The target is a GIY-YIG domain-containing protein from Myxococcia, and the sequence used here may be just one domain of it. The binding site spans the edge of a β-sheet, a neighbouring helix and nearby loops.

Target sequence: MYKVYRGINHTKKEVYFGVAKDVKARRDGSHCRGGTKALKHWNCEKDRIVWKEISNHYKQERASQTAHALEKNYKHPQRFKNIQTSGI

Starting design, a 74-residue minibinder: SSSLIEFKDPFSSMAWLMALMGPSLDAFRRYFPGLSPRTLQRLYTRARRAVRAFYREDAAEAAADDDDDEEEEQ

Backbone model:
Amino acid sequence: MYKVYRGINHTKKEVYFGVAKDVKARRDGSHCRGGTKALKHWNCEKDRIVWKEISNHYKQERASQTAHALEKNYKHPQRFKNIQTSGI
Amino acid sequence: SSSLIEFKDPFSSMAWLMALMGPSLDAFRRYFPGLSPRTLQRLYTRARRAVRAFYREDAAEAAADDDDDEEEEQ
């Protein structure tokens, strides 16, 4: 089961969309410890970051298509920047 | 609010994406040409409601910060 998830960094005014089988592990391991290039400027200890799971998919391709569509089309009400992730 | 997410079939997943990307009914029809007008309308309405709820949650979260900012200035 592949999950599409979203992080909103209210401190940096940025939005990130990702895909993982285990969102908690990906969030705590890669995103908060500098393992994700696009998020290495996020500070999970000081920044106000809200994480949410968006959807579940049996196939990775569908999850990736969903995350890509969200990255392209999501418009945060305060106009936060969508972080661009290549290769989705 | 967390119920925005799982559709049990490919048409429902695509309907949600279409509603997020382009909410016009005409655009929605181009992705689902085999559905009856009544079925298409019901799917479109359901998808739009889910997307509106999704954005409403985000706006409420941001509006709480705006209320604090306005009080700080006062």
């Amino acid at each position: 089961m592949y999950k599409v998830y979203r992080g909103i960094n209210h401190t940096k005014k940025e939005v990130y969309f990702g895909v993982a089988k285990d969102v908690k592990a990906r969030r705590d391991g890669s995103h908060c410890r500098g393992g994700t290039k696009a998020l290495k400027h996020w500070n999970c200890e000081k920044d106000r970051i809200v994480w949410k799971e968006i959807s579940n998919h049996y196939k990775q391709e569908r999850a990736s298509q969903t995350a890509h569509a969200l990255e392209k089309n999501y418009k945060h009400p305060q106009r936060f920047k969508n972080i661009q992730t290549s290769g989705i | 609010s967390s119920s925005l997410i799982e559709f049990k079939d490919p048409f429902s997943s695509m309907a949600w994406l279409m509603a997020l990307m382009g909410p016009s009914l005409d655009a929605f029809r181009r992705y689902f040409p085999g559905l009856s007008p009544r079925t298409l309308q019901r799917l479109y309405t359901r998808a739009r409601r889910a997307v509106r709820a999704f954005y409403r949650e985000d706006a409420a979260e941001a509006a709480a910060d705006d209320d604090d900012d306005e009080e700080e200035e006062q």

At the start, the binder's helix 1 lies against the target's helix around T66 and L70, helix 3 meets target Y74, and the acidic stretch that follows pairs with target R6, R48 and K52. Every structure and binding effect described here is a computational prediction, not a measurement.

Each round mutates the working design, the best so far, and is compared with it. Mutations always refer to the binder.

## Round 1: Aromatics in helix 3

How do F54A and Y55F rate as changes to binding?

Result: most likely harmful, by the prediction. Binder F54 packs against target I54 and Y74, while binder Y55 touches Y74 and hydrogen-bonds to the K75 backbone. The mutations remove a ring and a hydroxyl, and the variant has no reliable docked position. Losing those contacts may be the reason, at least in this sequence context.

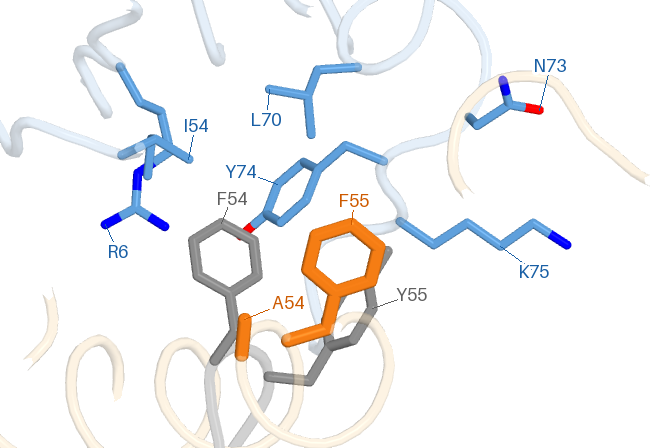
Y55F and F54A near target I54, L70, Y74 and K75, with old side chains gray, new ones orange and target residues blue. These views use one predicted model apiece and draw its polar contacts as dashes; only those that persist from model to model count as bonds in the text.

## Round 2: Positions 6 and 55

Do E6Q and Y55F compromise binding relative to the working design?

Result: yes, predicted binding suffers. Binder E6, in the N-terminal loop, only grazes target N56, and glutamine removes its charge. Y55F again drops the hydroxyl that reaches the target's K75 backbone. The variant cannot be placed with confidence, and neither mutation can be blamed alone.

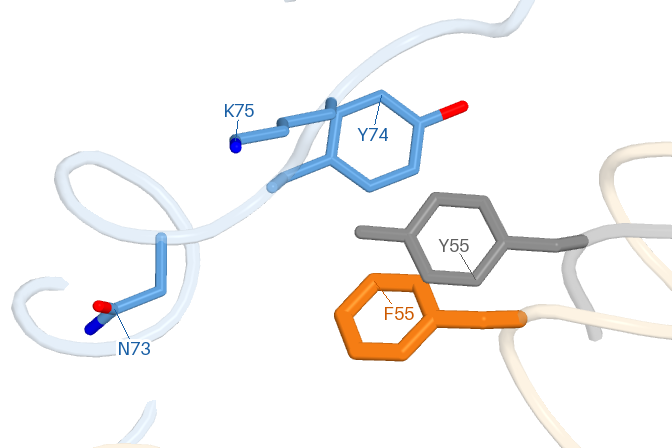
Y55F beside target N73, Y74 and K75.

## Round 3: Helices 1 and 3

What happens to binding with S13E, R38A, F54A and Y55F?

Result: predicted binding increases, and this becomes the working design. Binder S13 has no steady contact, but E13 reaches from helix 1 to form a salt bridge with target R62 and a hydrogen bond with H57. Position 38 stays off the interface. Binder A54 makes a backbone hydrogen bond to target K52, and F55 packs against target I54, L70 and Y74.

The binder's N-terminal loop also settles against target N56 and H57, while D58, A59 and E61 lose some packing. Since F54A and Y55F alone fare worse, S13E, R38A or both must turn the result around. The contacts point to S13E, though it is not tested separately.

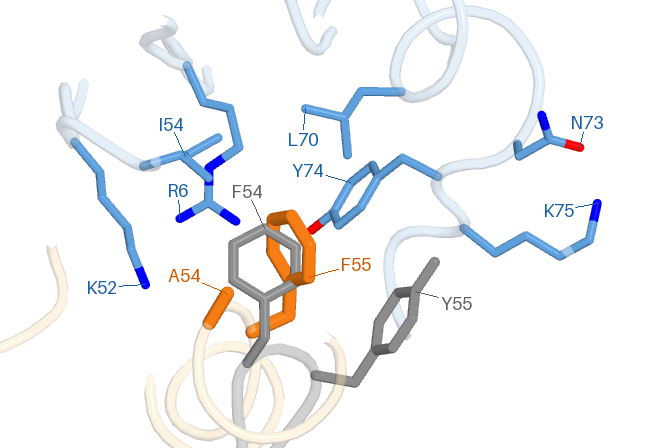
Y55F and F54A among target K52, I54, L70 and Y74.

## Round 4: Aspartates in helix 4

Should we expect D65G and D66R to leave binding intact, or change it?

Result: leave it intact, as modelled, so the working design stays. Binder D65 now has no steady partner and D66 only brushes target Q78. Their replacements merely skim target R48. A backbone hydrogen bond appears between binder L20 and target N73, and the one from binder A54 to target K52 goes. These peripheral side chains seem to contribute little.

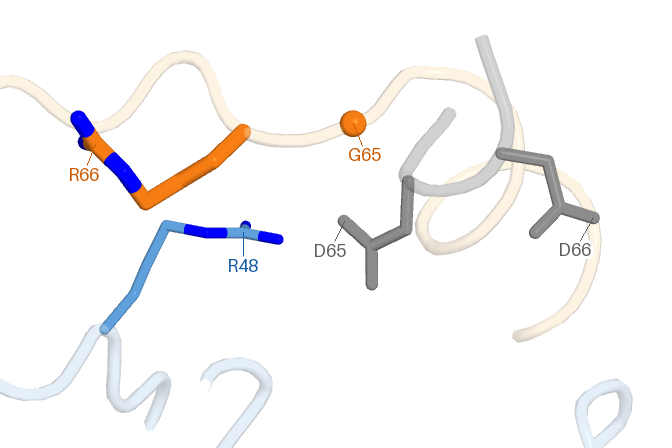
D66R and D65G near target R48, with the old binder laid onto the new pose.

## Round 5: The N-terminal loop

Are I5V and F7W likely to make the binder stickier?

Result: no, it is predicted to be less sticky. Binder V5 keeps what I5 has: backbone hydrogen bonds to target I54 and N56, and packing on S55. Binder F7 rests on target H57, whereas W7 makes only glancing contact with N56 and H57. A poorer fit for the bulkier ring is the likelier explanation, and neither mutation is kept.

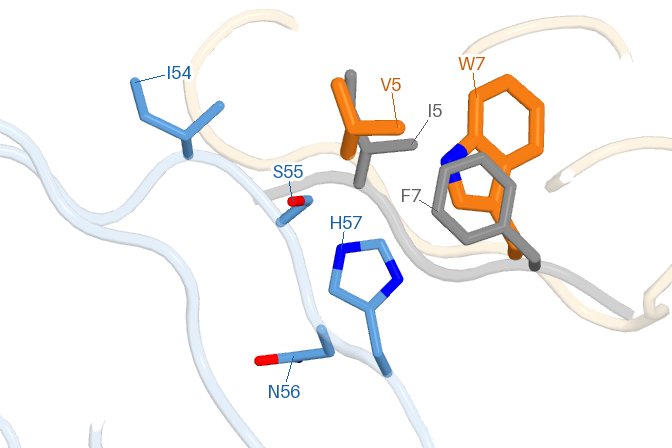
I5V and F7W along target I54, S55, N56 and H57.

## Round 6: Positions 3, 17, 20 and 61

With S3G, L17D, L20H and E61R, is binding tightened or loosened?

Result: greatly loosened, going by the prediction. In helix 1, binder L17 packs on target Q65 and L20 on target L70, while binder S3 and E61 contribute little contact. No dependable complex emerges for the variant. Polar replacements for the leucines plausibly spoil the face that helix 1 presents, since burying an aspartate costs it its surrounding water.

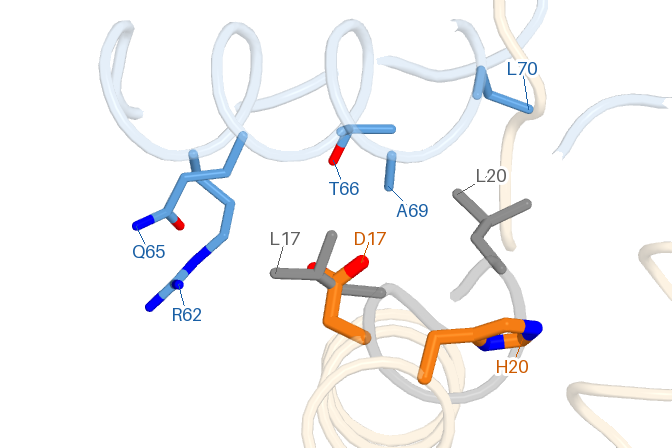
L17D and L20H near target Q65, T66, A69 and L70, with the variant laid onto the earlier design's pose.

## Round 7: Positions 13 and 54

How do E13D and A54F rate for binding?

Result: probably harmful, as computed. Aspartate keeps the charge of binder E13 but is one carbon shorter, so it may struggle to reach target R62 and H57. A54F restores a large ring where alanine makes a backbone hydrogen bond to target K52. With the variant's placement uncertain, either could be responsible.

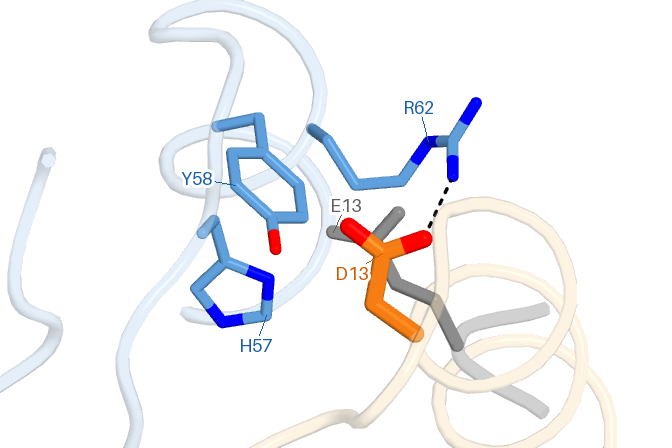
E13D near target H57, Y58 and R62.

## Round 8: Hydrophobics in helix 1

Do M14L and L17F compromise binding?

Result: yes, the prediction is for weaker binding. Binder M14 packs against target R62, and L17 against target Q65. Both replacements are hydrophobic, but leucine branches where methionine is slender, and phenylalanine is bulkier than leucine. The variant finds no convincing fit, which suggests that shape matters on this face.

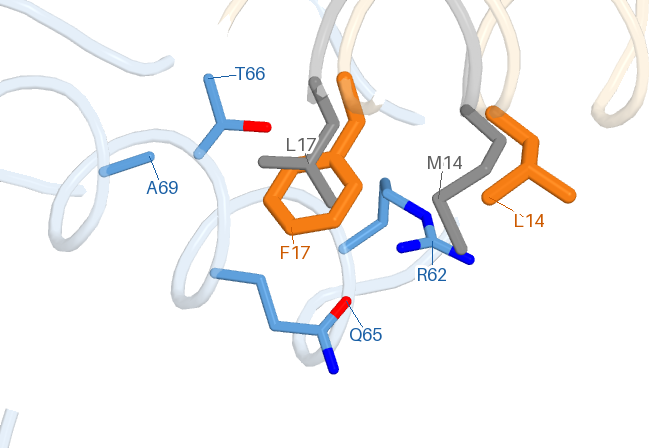
L17F and M14L facing target R62, Q65, T66 and A69.

## Round 9: Positions 16 and 17

What happens to binding if we introduce W16D and L17S?

Result: predicted binding falls sharply. Binder W16 covers target I54 and T66, with L17 alongside on target Q65. Small polar residues give up much of that nonpolar surface and also favor a helix less. The model cannot settle on a bound arrangement, consistent with helix 1 needing a hydrophobic face.

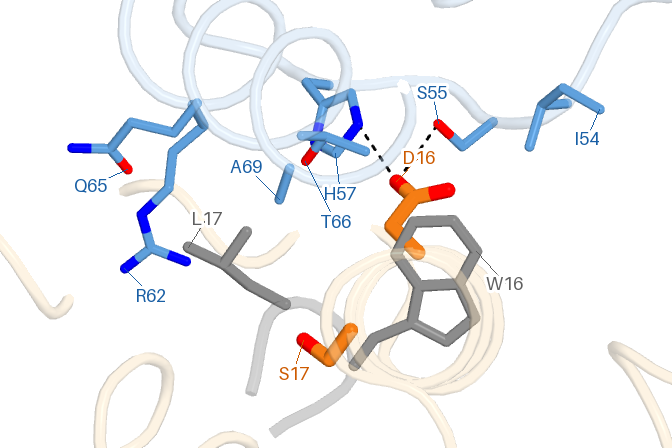
L17S and W16D near target I54, Q65 and T66.

## Round 10: Two glutamates

Should E6D and E13R leave binding intact, or change it?

Result: a large predicted change for the worse. E6D shortens a binder side chain that packs on target N56. E13R puts a positive charge where the glutamate pairs with target R62, also positive. Repulsion is a reasonable guess, although the variant's docking is too uncertain to show it.

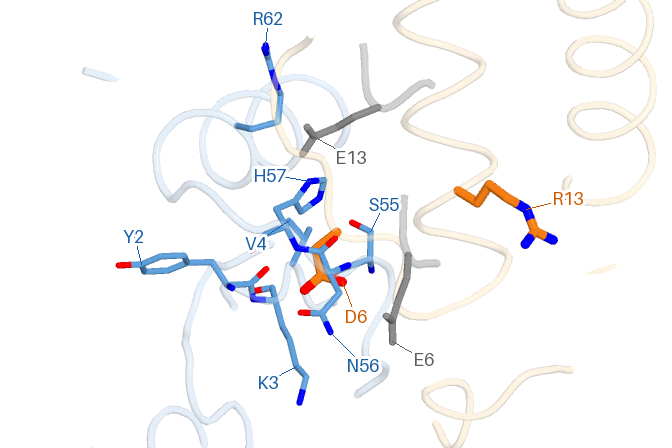
E13R and E6D near target N56, H57 and R62, with the variant laid onto the earlier design's pose.

## Round 11: Positions 4, 6, 7 and 55

Are L4G, E6L, F7T and F55Q likely to make the binder stickier?

Result: no, it is computed to be less sticky. Binder L4, E6 and F7 line the target strand from E53 to H57, and binder F55 sits on target I54, L70 and Y74. The mutations strip away the leucine side chain and both rings, and make position 6 nonpolar. No trustworthy pose results, perhaps because packing is lost in separate patches at once.

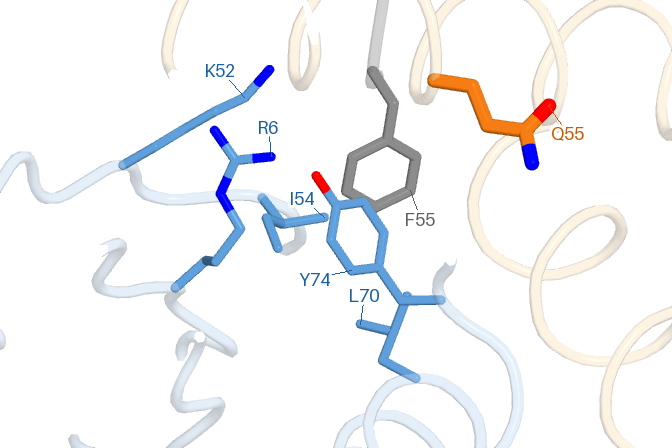
F55Q near target I54, L70 and Y74, with the variant laid onto the earlier design's pose.

## Round 12: Positions 4 and 58

With L4D and D58H, is binding tightened or loosened?

Result: much looser in the prediction. L4D puts a negative charge on a binder residue that packs beside target E53, itself acidic. D58H removes the carboxylate that forms a salt bridge with target R6 and a hydrogen bond with Y74. Either could explain why the variant lacks a well-defined binding mode.

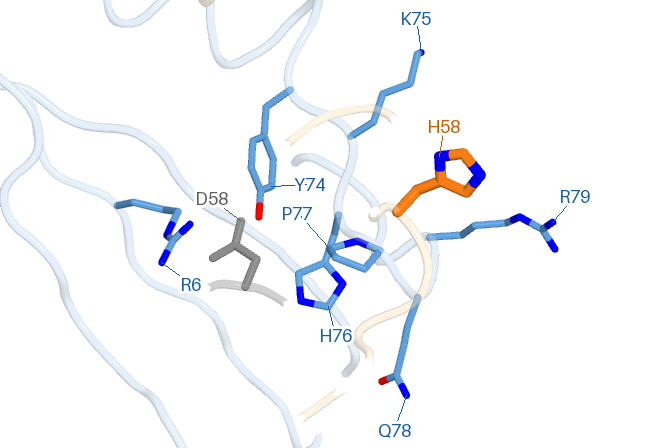
D58H near target R6, Y74 and P77, with the variant laid onto the earlier design's pose.

## Round 13: Positions 7 and 57

How do F7W and E57K rate for binding?

Result: predicted to be very harmful. Tryptophan again replaces the binder ring resting on target H57. E57K reverses the charge of a binder loop residue paired with target K52, setting lysine against lysine. The variant cannot be docked reliably, and the charge reversal may add to an already awkward ring.

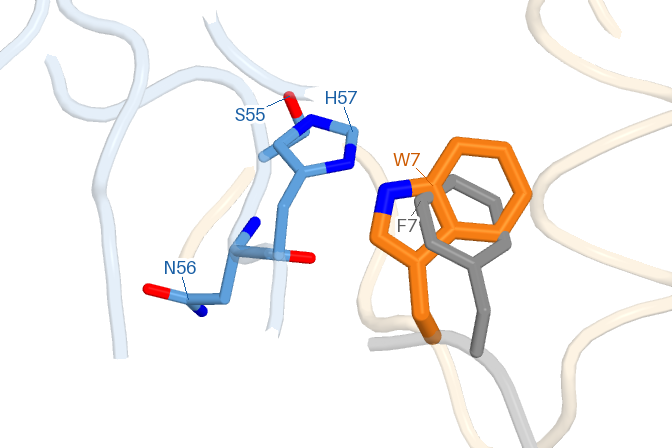
F7W beside target S55, N56 and H57.

## Round 14: Positions 16 and 65

Do W16F and D65G compromise binding?

Result: no, they are a predicted improvement, and both join the working design. Binder W16 packs on target I54 and T66, while the smaller F16 keeps just T66. G65 only grazes target R48. Elsewhere, binder L4 gains packing on target K3 and A59 on target P77, while E57 loses its salt bridge to target K52.

D65G is also part of the neutral pair in round 4, which hints that W16F matters more. A smaller ring may let helix 1 seat better, but the contacts do not clearly explain the gain.

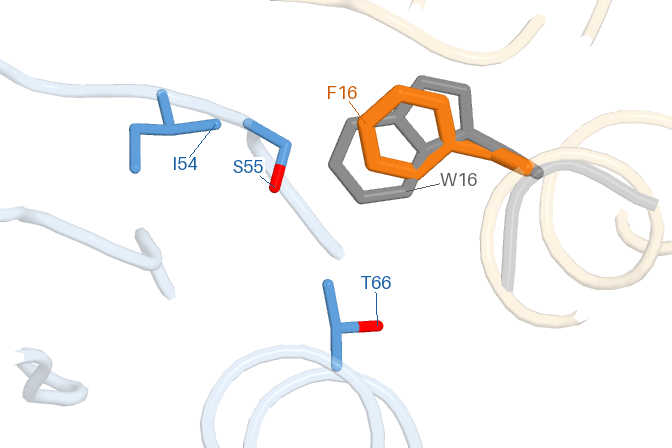
W16F near target I54, S55 and T66.

## Round 15: Positions 55 and 62

What happens to binding with F55H and A62V?

Result: predicted binding drops steeply. Binder F55 now nestles among target R6, I54, L70 and Y74, a largely nonpolar setting that probably suits histidine less well. A62V adds a branched, less helix-friendly side chain where helix 4 touches target Q78. The variant's position is unresolved, so their shares are unknown.

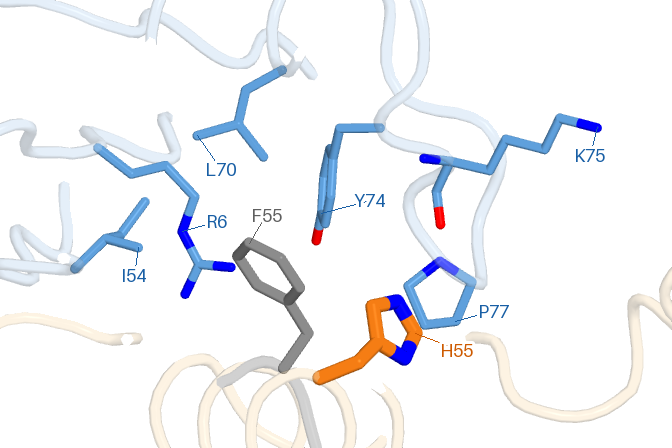
F55H among target R6, I54, L70 and Y74, with the variant laid onto the earlier design's pose.

## Round 16: Positions 4 and 23

Should L4V and P23M leave binding intact, or change it?

Result: a large predicted change for the better, and both are carried forward. Binder L4 touches target K3 and E53 through N56, whereas V4 packs on just E53 and S55. Position 23, in a loop, has no steady target contact before or after.

Farther away, binder E61 takes over from D58 as the salt-bridge partner of target R6 and packs on V50. Binder A54 gains a backbone hydrogen bond to R6, while F55 leaves target I54 and D58 loses its bond to target Y74. Valine suits an extended backbone, and replacing proline may relax the loop, but the contacts alone do not account for so large a gain.

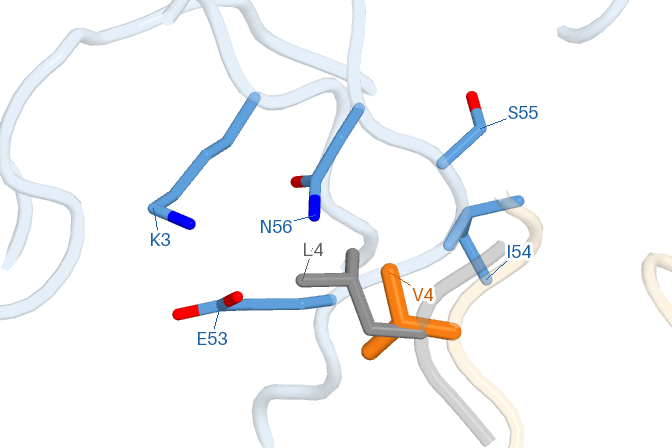
L4V beside target K3, E53, I54, S55 and N56.

## Round 17: Positions 7, 13, 58 and 64

Are F7I, E13M, D58E and A64S likely to make the binder stickier?

Result: no, it is predicted to be far less sticky. F7I removes the ring lying on target S55 and H57, and E13M removes the charge paired with target R62. Binder D58 by now only brushes target K52, and A64 bonds to target R48 through its backbone. The changes at 7 and 13 therefore look the likelier causes, though the variant gives no credible pose to check.

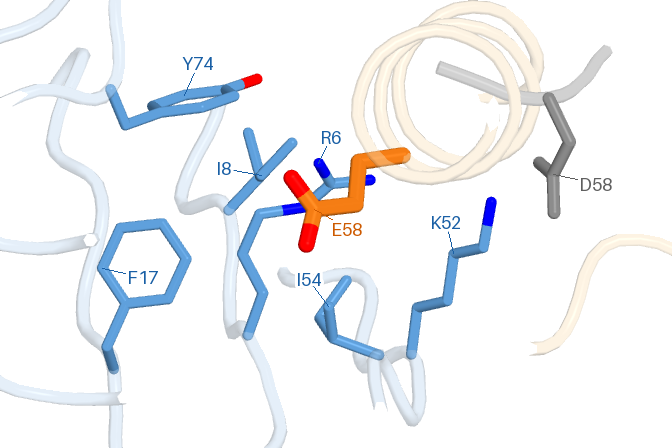
D58E near target R6, K52 and Y74, with the variant laid onto the earlier design's pose.

## The best design

The best design overall comes from round 16 and carries L4V, S13E, W16F, P23M, R38A, F54A, Y55F and D65G. Its interface is modelled with confidence, and its predicted binding is far better than the start's.

Final sequence: SSSVIEFKDPFSEMAFLMALMGMSLDAFRRYFPGLSPATLQRLYTRARRAVRAAFREDAAEAAAGDDDDEEEEQ

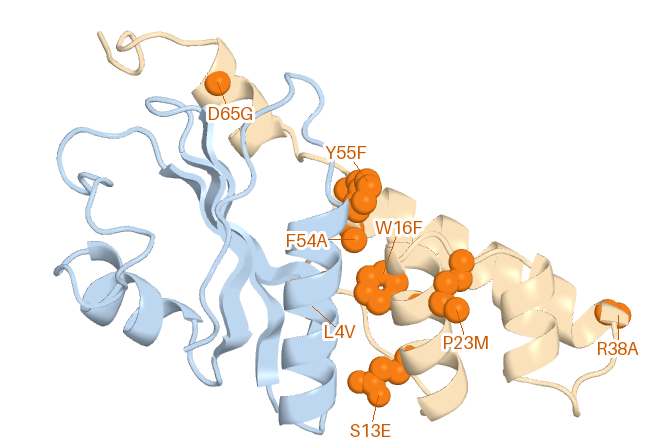
The whole final complex, with the target pale blue, the binder pale orange and side chains that differ from the start as orange spheres.

## What this target wants

Mutations always come in groups here, so preferences at single positions are inferences.

Along the target's strand from E53 to H57, the predictions favor an extended binder segment, with compact V4, backbone hydrogen bonds from I5, E6 against target N56 and phenylalanine at 7. Next to it, they favor glutamate at binder position 13, long enough and suitably charged for target R62 and H57.

Against the target's helix, they favor well-fitted hydrophobic side chains: binder F16 on T66, L17 on Q65, L20 on A69 and L70, and F55 on L70 and Y74. Alanine at binder position 54 works in the company of the other round 3 mutations. The region around target R6 and K52 appears to suit acidic partners, with binder E61 holding the final salt bridge, while the side chains at 65 and 66 seem to matter little.

The predictions argue against polar replacements at binder positions 16, 17, 20 and 55, glycine or aspartate at 4, and tryptophan or a non-aromatic residue at 7. They also disfavor shortening or neutralizing E13, and placing positive charge opposite the target's arginines and lysines.